Target, a PilZ domain-containing protein from Novosphingobium: MTAILYGECVSARDTATVRIWALANEGCDLEIDTPTGMFDSDVALWIGAVGPFAATITQTPIEPSARRVAVRFKEPLDGRILQHFNA

Starting antibody Fv, with VH and VL each numbered sequentially: VH: EVQLLESGGGVVQPGGSLRLSCAASGFTKKPLFANWVRQAPGRGLEWVSAIDETVDRKYYADSVKGRFTISRDNSKNTLYLQMNSLRAEDTAVYYCAKQFSLSTPEYEDDDFEYWGQGTLVTVSS VL: DIVMTQSPLSLPVTPGEPASISCRSSQSRYYSLGVSSLDWYLQKPGQSPQLLIYLTSIRDSGVPDRFSGSGSGTDFTLKISRVEAEDVGVYYCMQRVKGRRTFGQGTRLEIK

All structures, and all gains, losses and ties described here, were computed rather than measured.

## Round 1

VH S103F was combined with VL R59K. In the starting design, the serine lay against target E75, while the arginine only grazed target R80. The variant ranked lower and gave no reliable binding pose, so the starting design remained the current lead. Phenylalanine may have been too bulky beside target E75, although the two replacements were not separated.

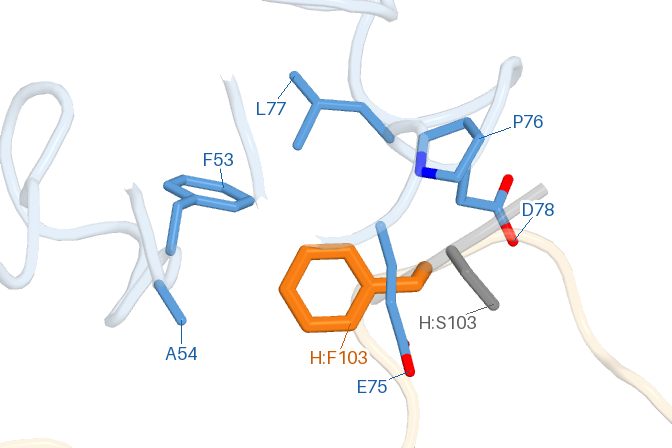
VH S103F near target E75, P76 and D78, with the old side chain gray, the new one orange and target residues blue. Only one of the repeated predictions is pictured each time, with dashes for its possible hydrogen bonds; the description keeps to bonds found in a majority of the models.

## Round 2

VH L32D/S101G replaced a leucine at the fringe of target P52 and A54 and a serine hydrogen-bonded to target E75. The pair was predicted to be neutral and was not kept. The aspartate just reached target P52, and the glycine made no consistent contact. Elsewhere, VL L33 met target Y6, and VL R96 lost its bond to the target G51 backbone. The serine's hydrogen bond thus appeared dispensable, or its loss was offset.

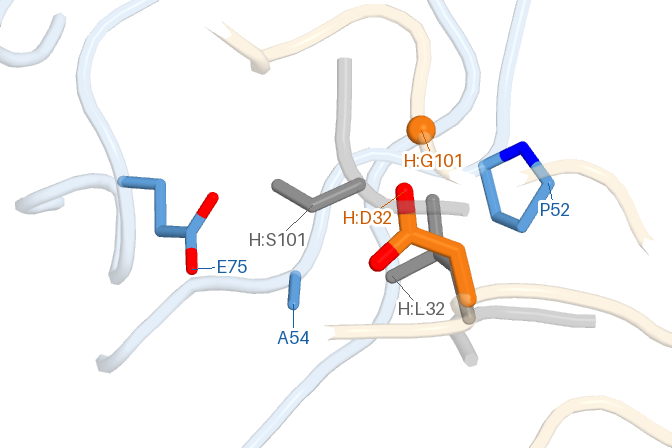
VH L32D/S101G with target P52, A54 and E75.

## Round 3

VH V55I was paired with VL L55Y. The valine had contacted target S11, V43 and A44, and the leucine target V50, I81 and H84. This design ranked higher and became the current lead.

The isoleucine spanned target V10, S11, D42 and V43. The tyrosine still rested on target V50 and I81, hydrogen-bonded to the G51 backbone, and bonded through its own backbone to target H84. VH L102 lost contact with target F53. A slightly longer aliphatic side chain and a ring offering both packing and a polar tip could each have helped.

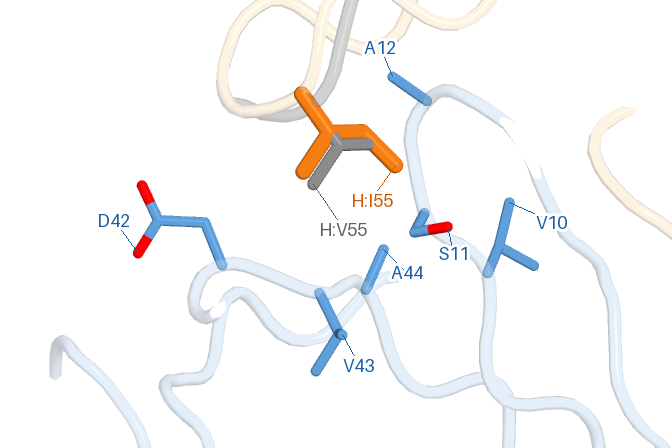
VH V55I among target V10, S11, D42, V43 and A44.

## Round 4

The reversion VH I55V accompanied VL K98R. The isoleucine had covered target V10, S11, D42 and V43, and the lysine formed a salt bridge with target E8. The combination was predicted to be deleterious and was dropped. Arginine preserved the bridge, whereas valine regained target A44 but gave up V10 and D42. The shorter reach of valine was therefore the likelier cause.

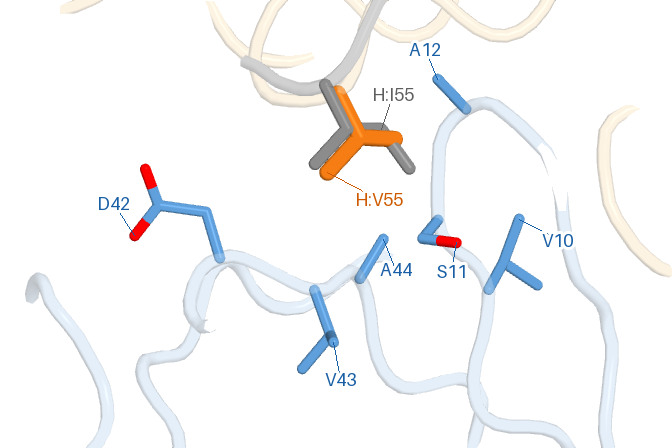
VH I55V beside target V10, S11, D42 and A44.

## Round 5

VL Y55S/G99V altered the tyrosine engaging target V50, G51, I81 and H84, along with a glycine marginally touching target W46. The variant ranked far lower than the current lead, and no dependable complex was modelled. Serine probably left the hydrophobic patch uncovered, though valine might also have strained CDR-L3, since glycine allows backbone angles that branched residues disfavor.

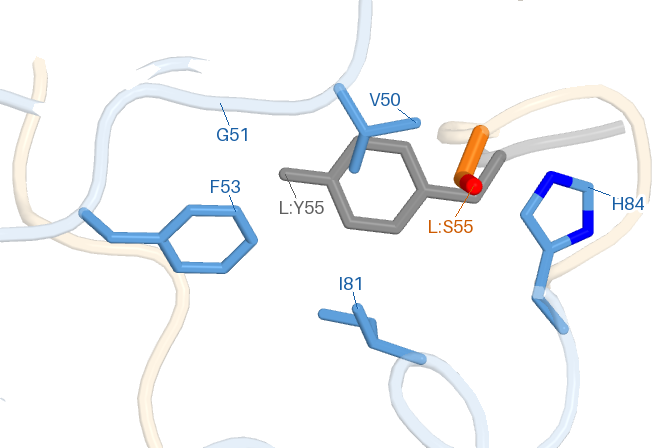
VL Y55S with target V50, G51, I81 and H84.

## Round 6

VH L32Y and VL Y55W enlarged the leucine bordering target P52 and A54 and the tyrosine seated on target V50 and I81. Together they were predicted to be strongly deleterious, and neither was retained. The new VH tyrosine leaned on target P52. The tryptophan contacted target V50, F53, I81, H84 and F85, but the hydrogen bonds to G51 and H84 were absent. Broader packing apparently did not make up for lost polar contacts or added bulk.

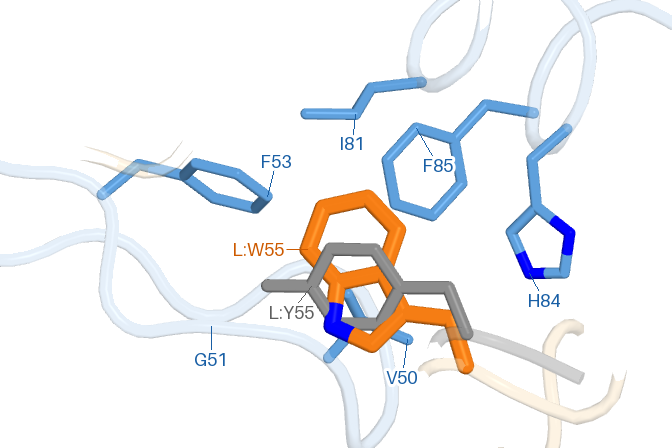
VL Y55W among target V50, F53, I81, H84 and F85.

## Round 7

VH I55F was introduced with VL Y30E/G34A. The isoleucine had lain against target V10, S11, D42 and V43, the tyrosine hydrogen-bonded to target E8, and the glycine skirted target Y6. The design ranked lower and was set aside. It adopted a different pose, with phenylalanine on target V10, S11 and A12, glutamate faintly touching target D33 and R67, and alanine lacking a stable partner. Repulsion from target E8 or crowding by the phenyl ring could have driven the shift.

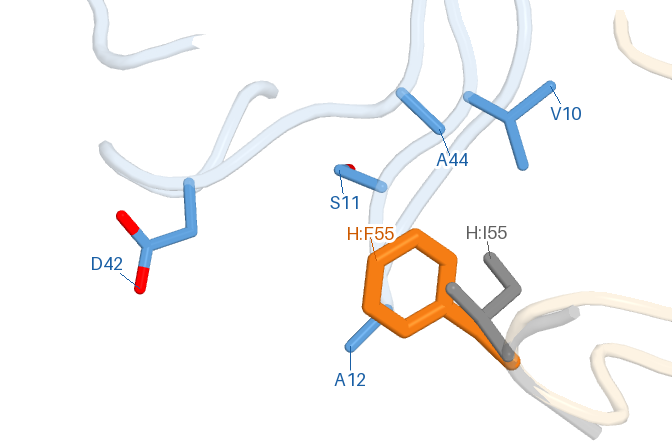
VH I55F near target V10, S11 and A12, with the old binder superimposed on the new pose.

## Round 8

VH Y59L was tested with VL Y55S. The VH tyrosine had only brushed target V10 and W46, whereas the VL tyrosine engaged target V50, G51, I81 and H84. The result ranked far below the current lead and could not be placed confidently on the target. A second large drop involving VL Y55S, now with another partner, pointed to the loss of that ring as a shared cause.

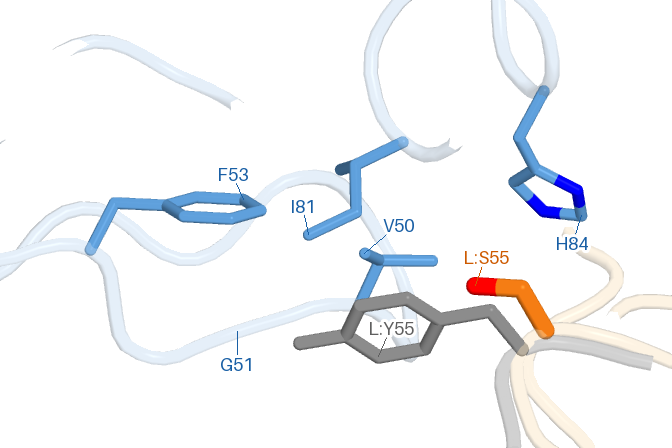
VL Y55S overlaid on the earlier pose, with target V50, G51, I81 and H84.

## Round 9

VL S37N/Y55L changed a serine that contacted target A49 and hydrogen-bonded to H84, and returned the tyrosine on target V50 and I81 to leucine. The predicted effect was strongly deleterious, leaving the current lead in place. No credible pose emerged. Because leucine had supported a complex in the starting design, the larger asparagine may have added to the damage.

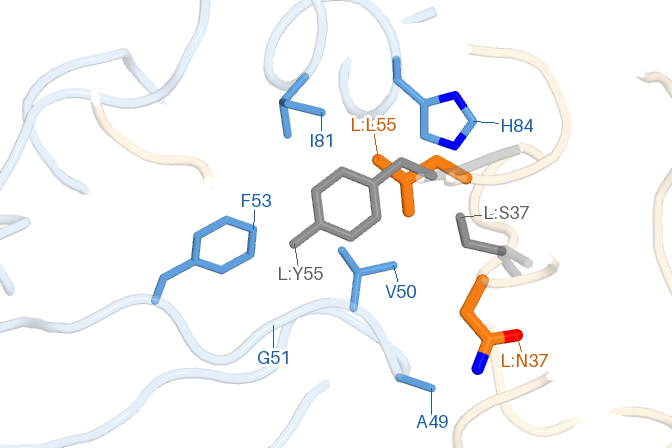
VL S37N/Y55L near target A49, V50, I81 and H84.

## Round 10

In VL Y55A/I58D, both original residues had contacted target I81, the tyrosine also covering V50 and the isoleucine R80. This pair ranked far lower and was discarded. Its binding geometry was uncertain. Although aspartate could in principle pair with target R80, stripping two hydrophobic side chains from that helix probably outweighed any attraction.

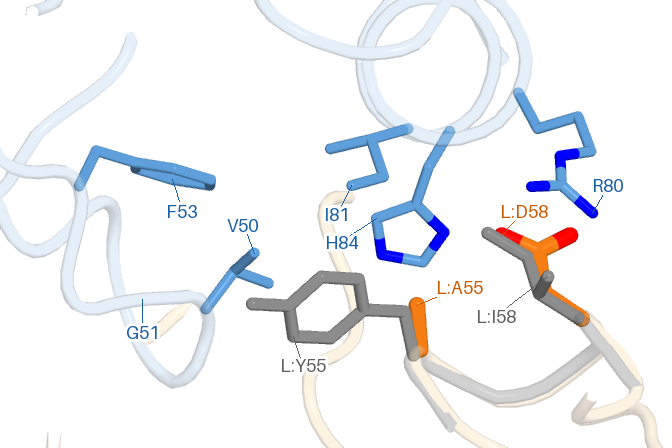
VL Y55A/I58D overlaid on the earlier pose, with target V50, R80 and I81.

## Round 11

VH S103G was joined by VL L33N/R96Q. The serine had packed against and hydrogen-bonded to target E75, the leucine touched target Y6, and the arginine lay on target W46. The set was predicted to be beneficial, and all three entered the current lead.

Glycine bonded to target E75 through its backbone, and asparagine to the backbone of target I4. Glutamine kept the target W46 contact and bonded to the G51 backbone. VH K29 gained a salt bridge with target E75, and VH L102 packed against target F53 and E75. However, VL Y55 lost both hydrogen bonds and VH F33 left target W46. A more pliable CDR-H3 and better-placed polar groups may have contributed, but no single replacement could be credited.

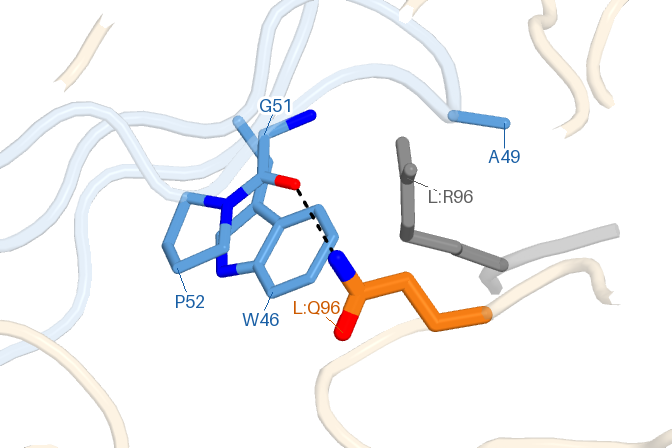
VL R96Q with target W46, A49, G51 and P52.

## Round 12

VH S101D/G103N replaced two residues hydrogen-bonded to target E75. The variant ranked lower and was not pursued. Asparagine contacted target E75, P76 and L77, bonding to the first two backbones, but aspartate brought a negative charge close to E75, and the VH K29 salt bridge disappeared. Charge repulsion was a plausible explanation, possibly compounded by the loss of glycine's flexibility.

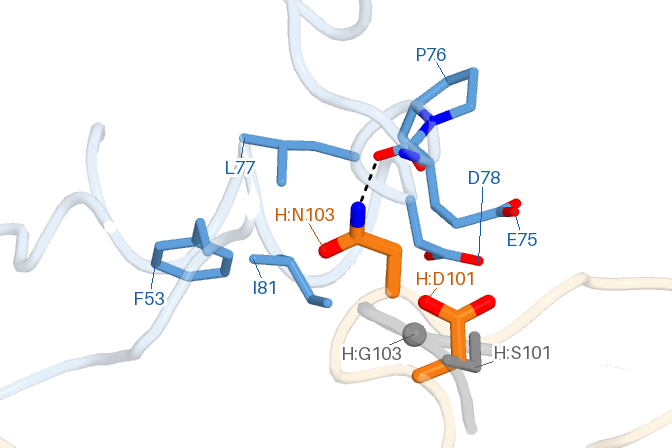
VH S101D/G103N beside target E75, P76 and L77.

## Round 13

VH S101D was next combined with VL Y55N. The serine had bonded to target E75, and the tyrosine now covered target V50, F53 and I81. These replacements were predicted to be strongly deleterious and were rejected. No trustworthy pose was obtained. The small, polar asparagine presumably could not reproduce the ring's packing, adding to any repulsion from the aspartate.

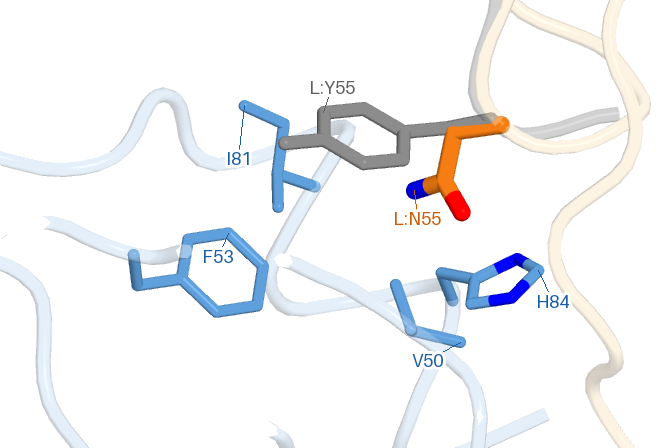
VL Y55N overlaid on the earlier pose, with target V50, F53, I81 and H84.

## Round 14

VL S37A/K98D affected a serine now only loosely touching target V50 and H84, and the lysine paired with target E8. The design ranked far below the current lead, with no well-defined complex. Turning a salt bridge into a pair of like charges seemed more disruptive than removing the serine hydroxyl, though neither change was tested alone.

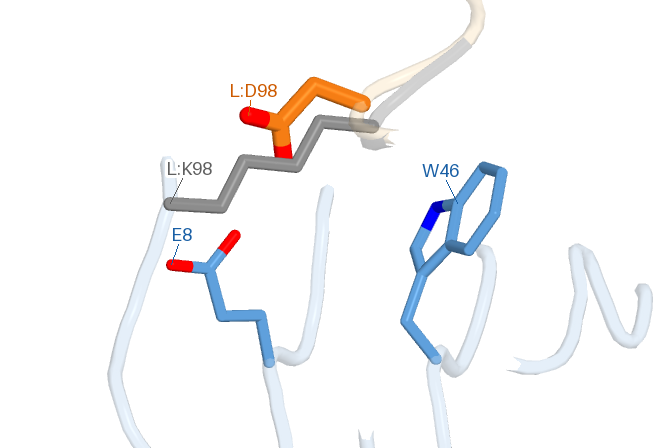
VL K98D overlaid on the earlier pose, with target E8 and W46.

## Round 15

VH E106Y and VL G99W replaced peripheral residues, the glutamate near target D78 and R80 and the glycine near target W46. A strongly deleterious effect was predicted, so the current lead stood. Tyrosine found no lasting contact, while tryptophan packed against target W46 and neighboring VL V97 and K98 reached target A49. Meanwhile, VH T54 lost target A54, and VH K29 and L102 lost their polar links to target E75. Gains in CDR-L3 may have come at the expense of the VH fit.

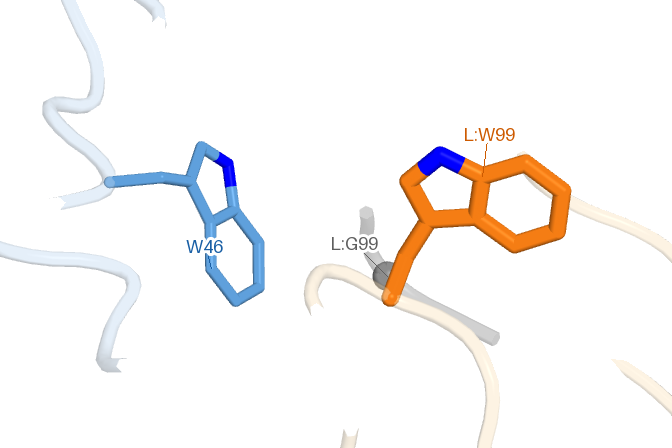
VL G99W beside target W46.

## Round 16

VH R57M was made with VL S37Y. The arginine had lain on target V10 and A12 and hydrogen-bonded to T15 and the S11 and D14 backbones, while the serine grazed target V50 and H84. The variant ranked far lower and was abandoned. It lacked a convincing pose, perhaps because methionine could not supply those bonds or because tyrosine crowded the interface.

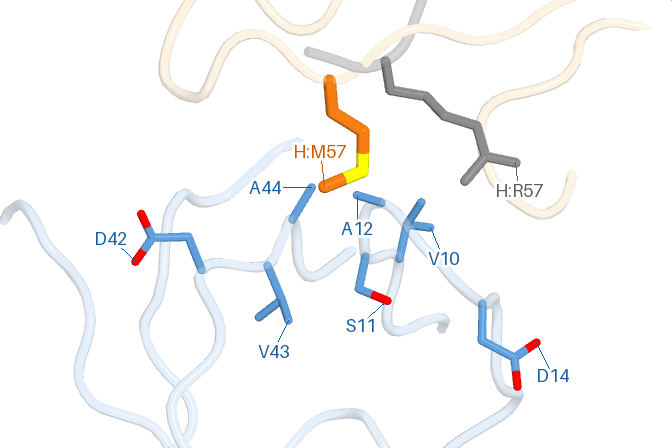
VH R57M near target V10, S11, A12 and D14.

## Round 17

VH D52V was paired with VL K98R. The aspartate had scarcely reached target A44 and P52, and the lysine bridged to target E8. The design ranked higher and became the current lead.

Valine packed against target P52, and arginine maintained the salt bridge. VH F33, I55 and R57 gained contacts with target W46, A44 and S11, respectively, although VH K29 and L102 lost their polar links to target E75. Since VL K98R had also appeared in a lower-ranked variant, exchanging a charge for a nonpolar group beside the proline was the likelier, though unproven, source of the gain.

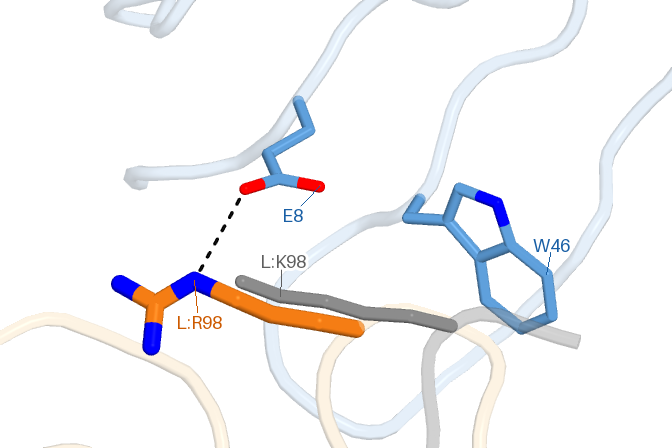
VL K98R with target E8 and W46.

## Final design and predicted preferences

The round 17 design was the best overall and ranked far higher than the start, with a confidently modelled interface. It carried VH D52V/V55I/S103G and VL L33N/L55Y/R96Q/K98R.

Final sequence: VH: EVQLLESGGGVVQPGGSLRLSCAASGFTKKPLFANWVRQAPGRGLEWVSAIVETIDRKYYADSVKGRFTISRDNSKNTLYLQMNSLRAEDTAVYYCAKQFSLGTPEYEDDDFEYWGQGTLVTVSS VL: DIVMTQSPLSLPVTPGEPASISCRSSQSRYYSNGVSSLDWYLQKPGQSPQLLIYYTSIRDSGVPDRFSGSGSGTDFTLKISRVEAEDVGVYYCMQQVRGRRTFGQGTRLEIK

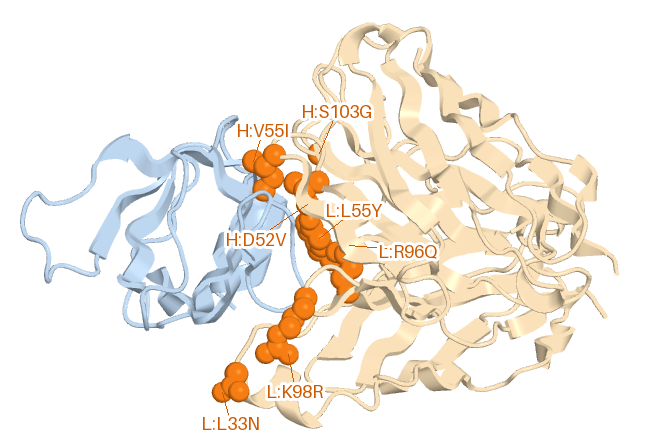
The final complex, with the target pale blue, the binder pale orange and side chains differing from the start as orange spheres.

Although replacements were always tested in combination, the predictions most consistently favored tyrosine at VL 55, covering target V50 and I81 and bonding to the G51 backbone. Hydrophobic VL I58 flanked it on target R80 and I81, and small, polar VL S37 bonded to target H84. In CDR-L3, the preferred residues were glutamine at VL 96, against target W46 and G51, and a positive charge at VL 98, opposite target E8.

On VH, the predictions favored moderately sized aliphatic residues, with V52 on target P52 and I55 between target V10 and V43. They also favored arginine at VH 57 for hydrogen bonds to target S11, D14 and T15, and small, uncharged residues at VH 101 and 103 near target E75. The aromatic VH F33 and Y59 stayed in place around target W46.

They disfavored acidic residues facing target E8 or E75, every tested substitute for VL Y55, and bulky aromatics at VH 55, VH 103, VL 37 or VL 99.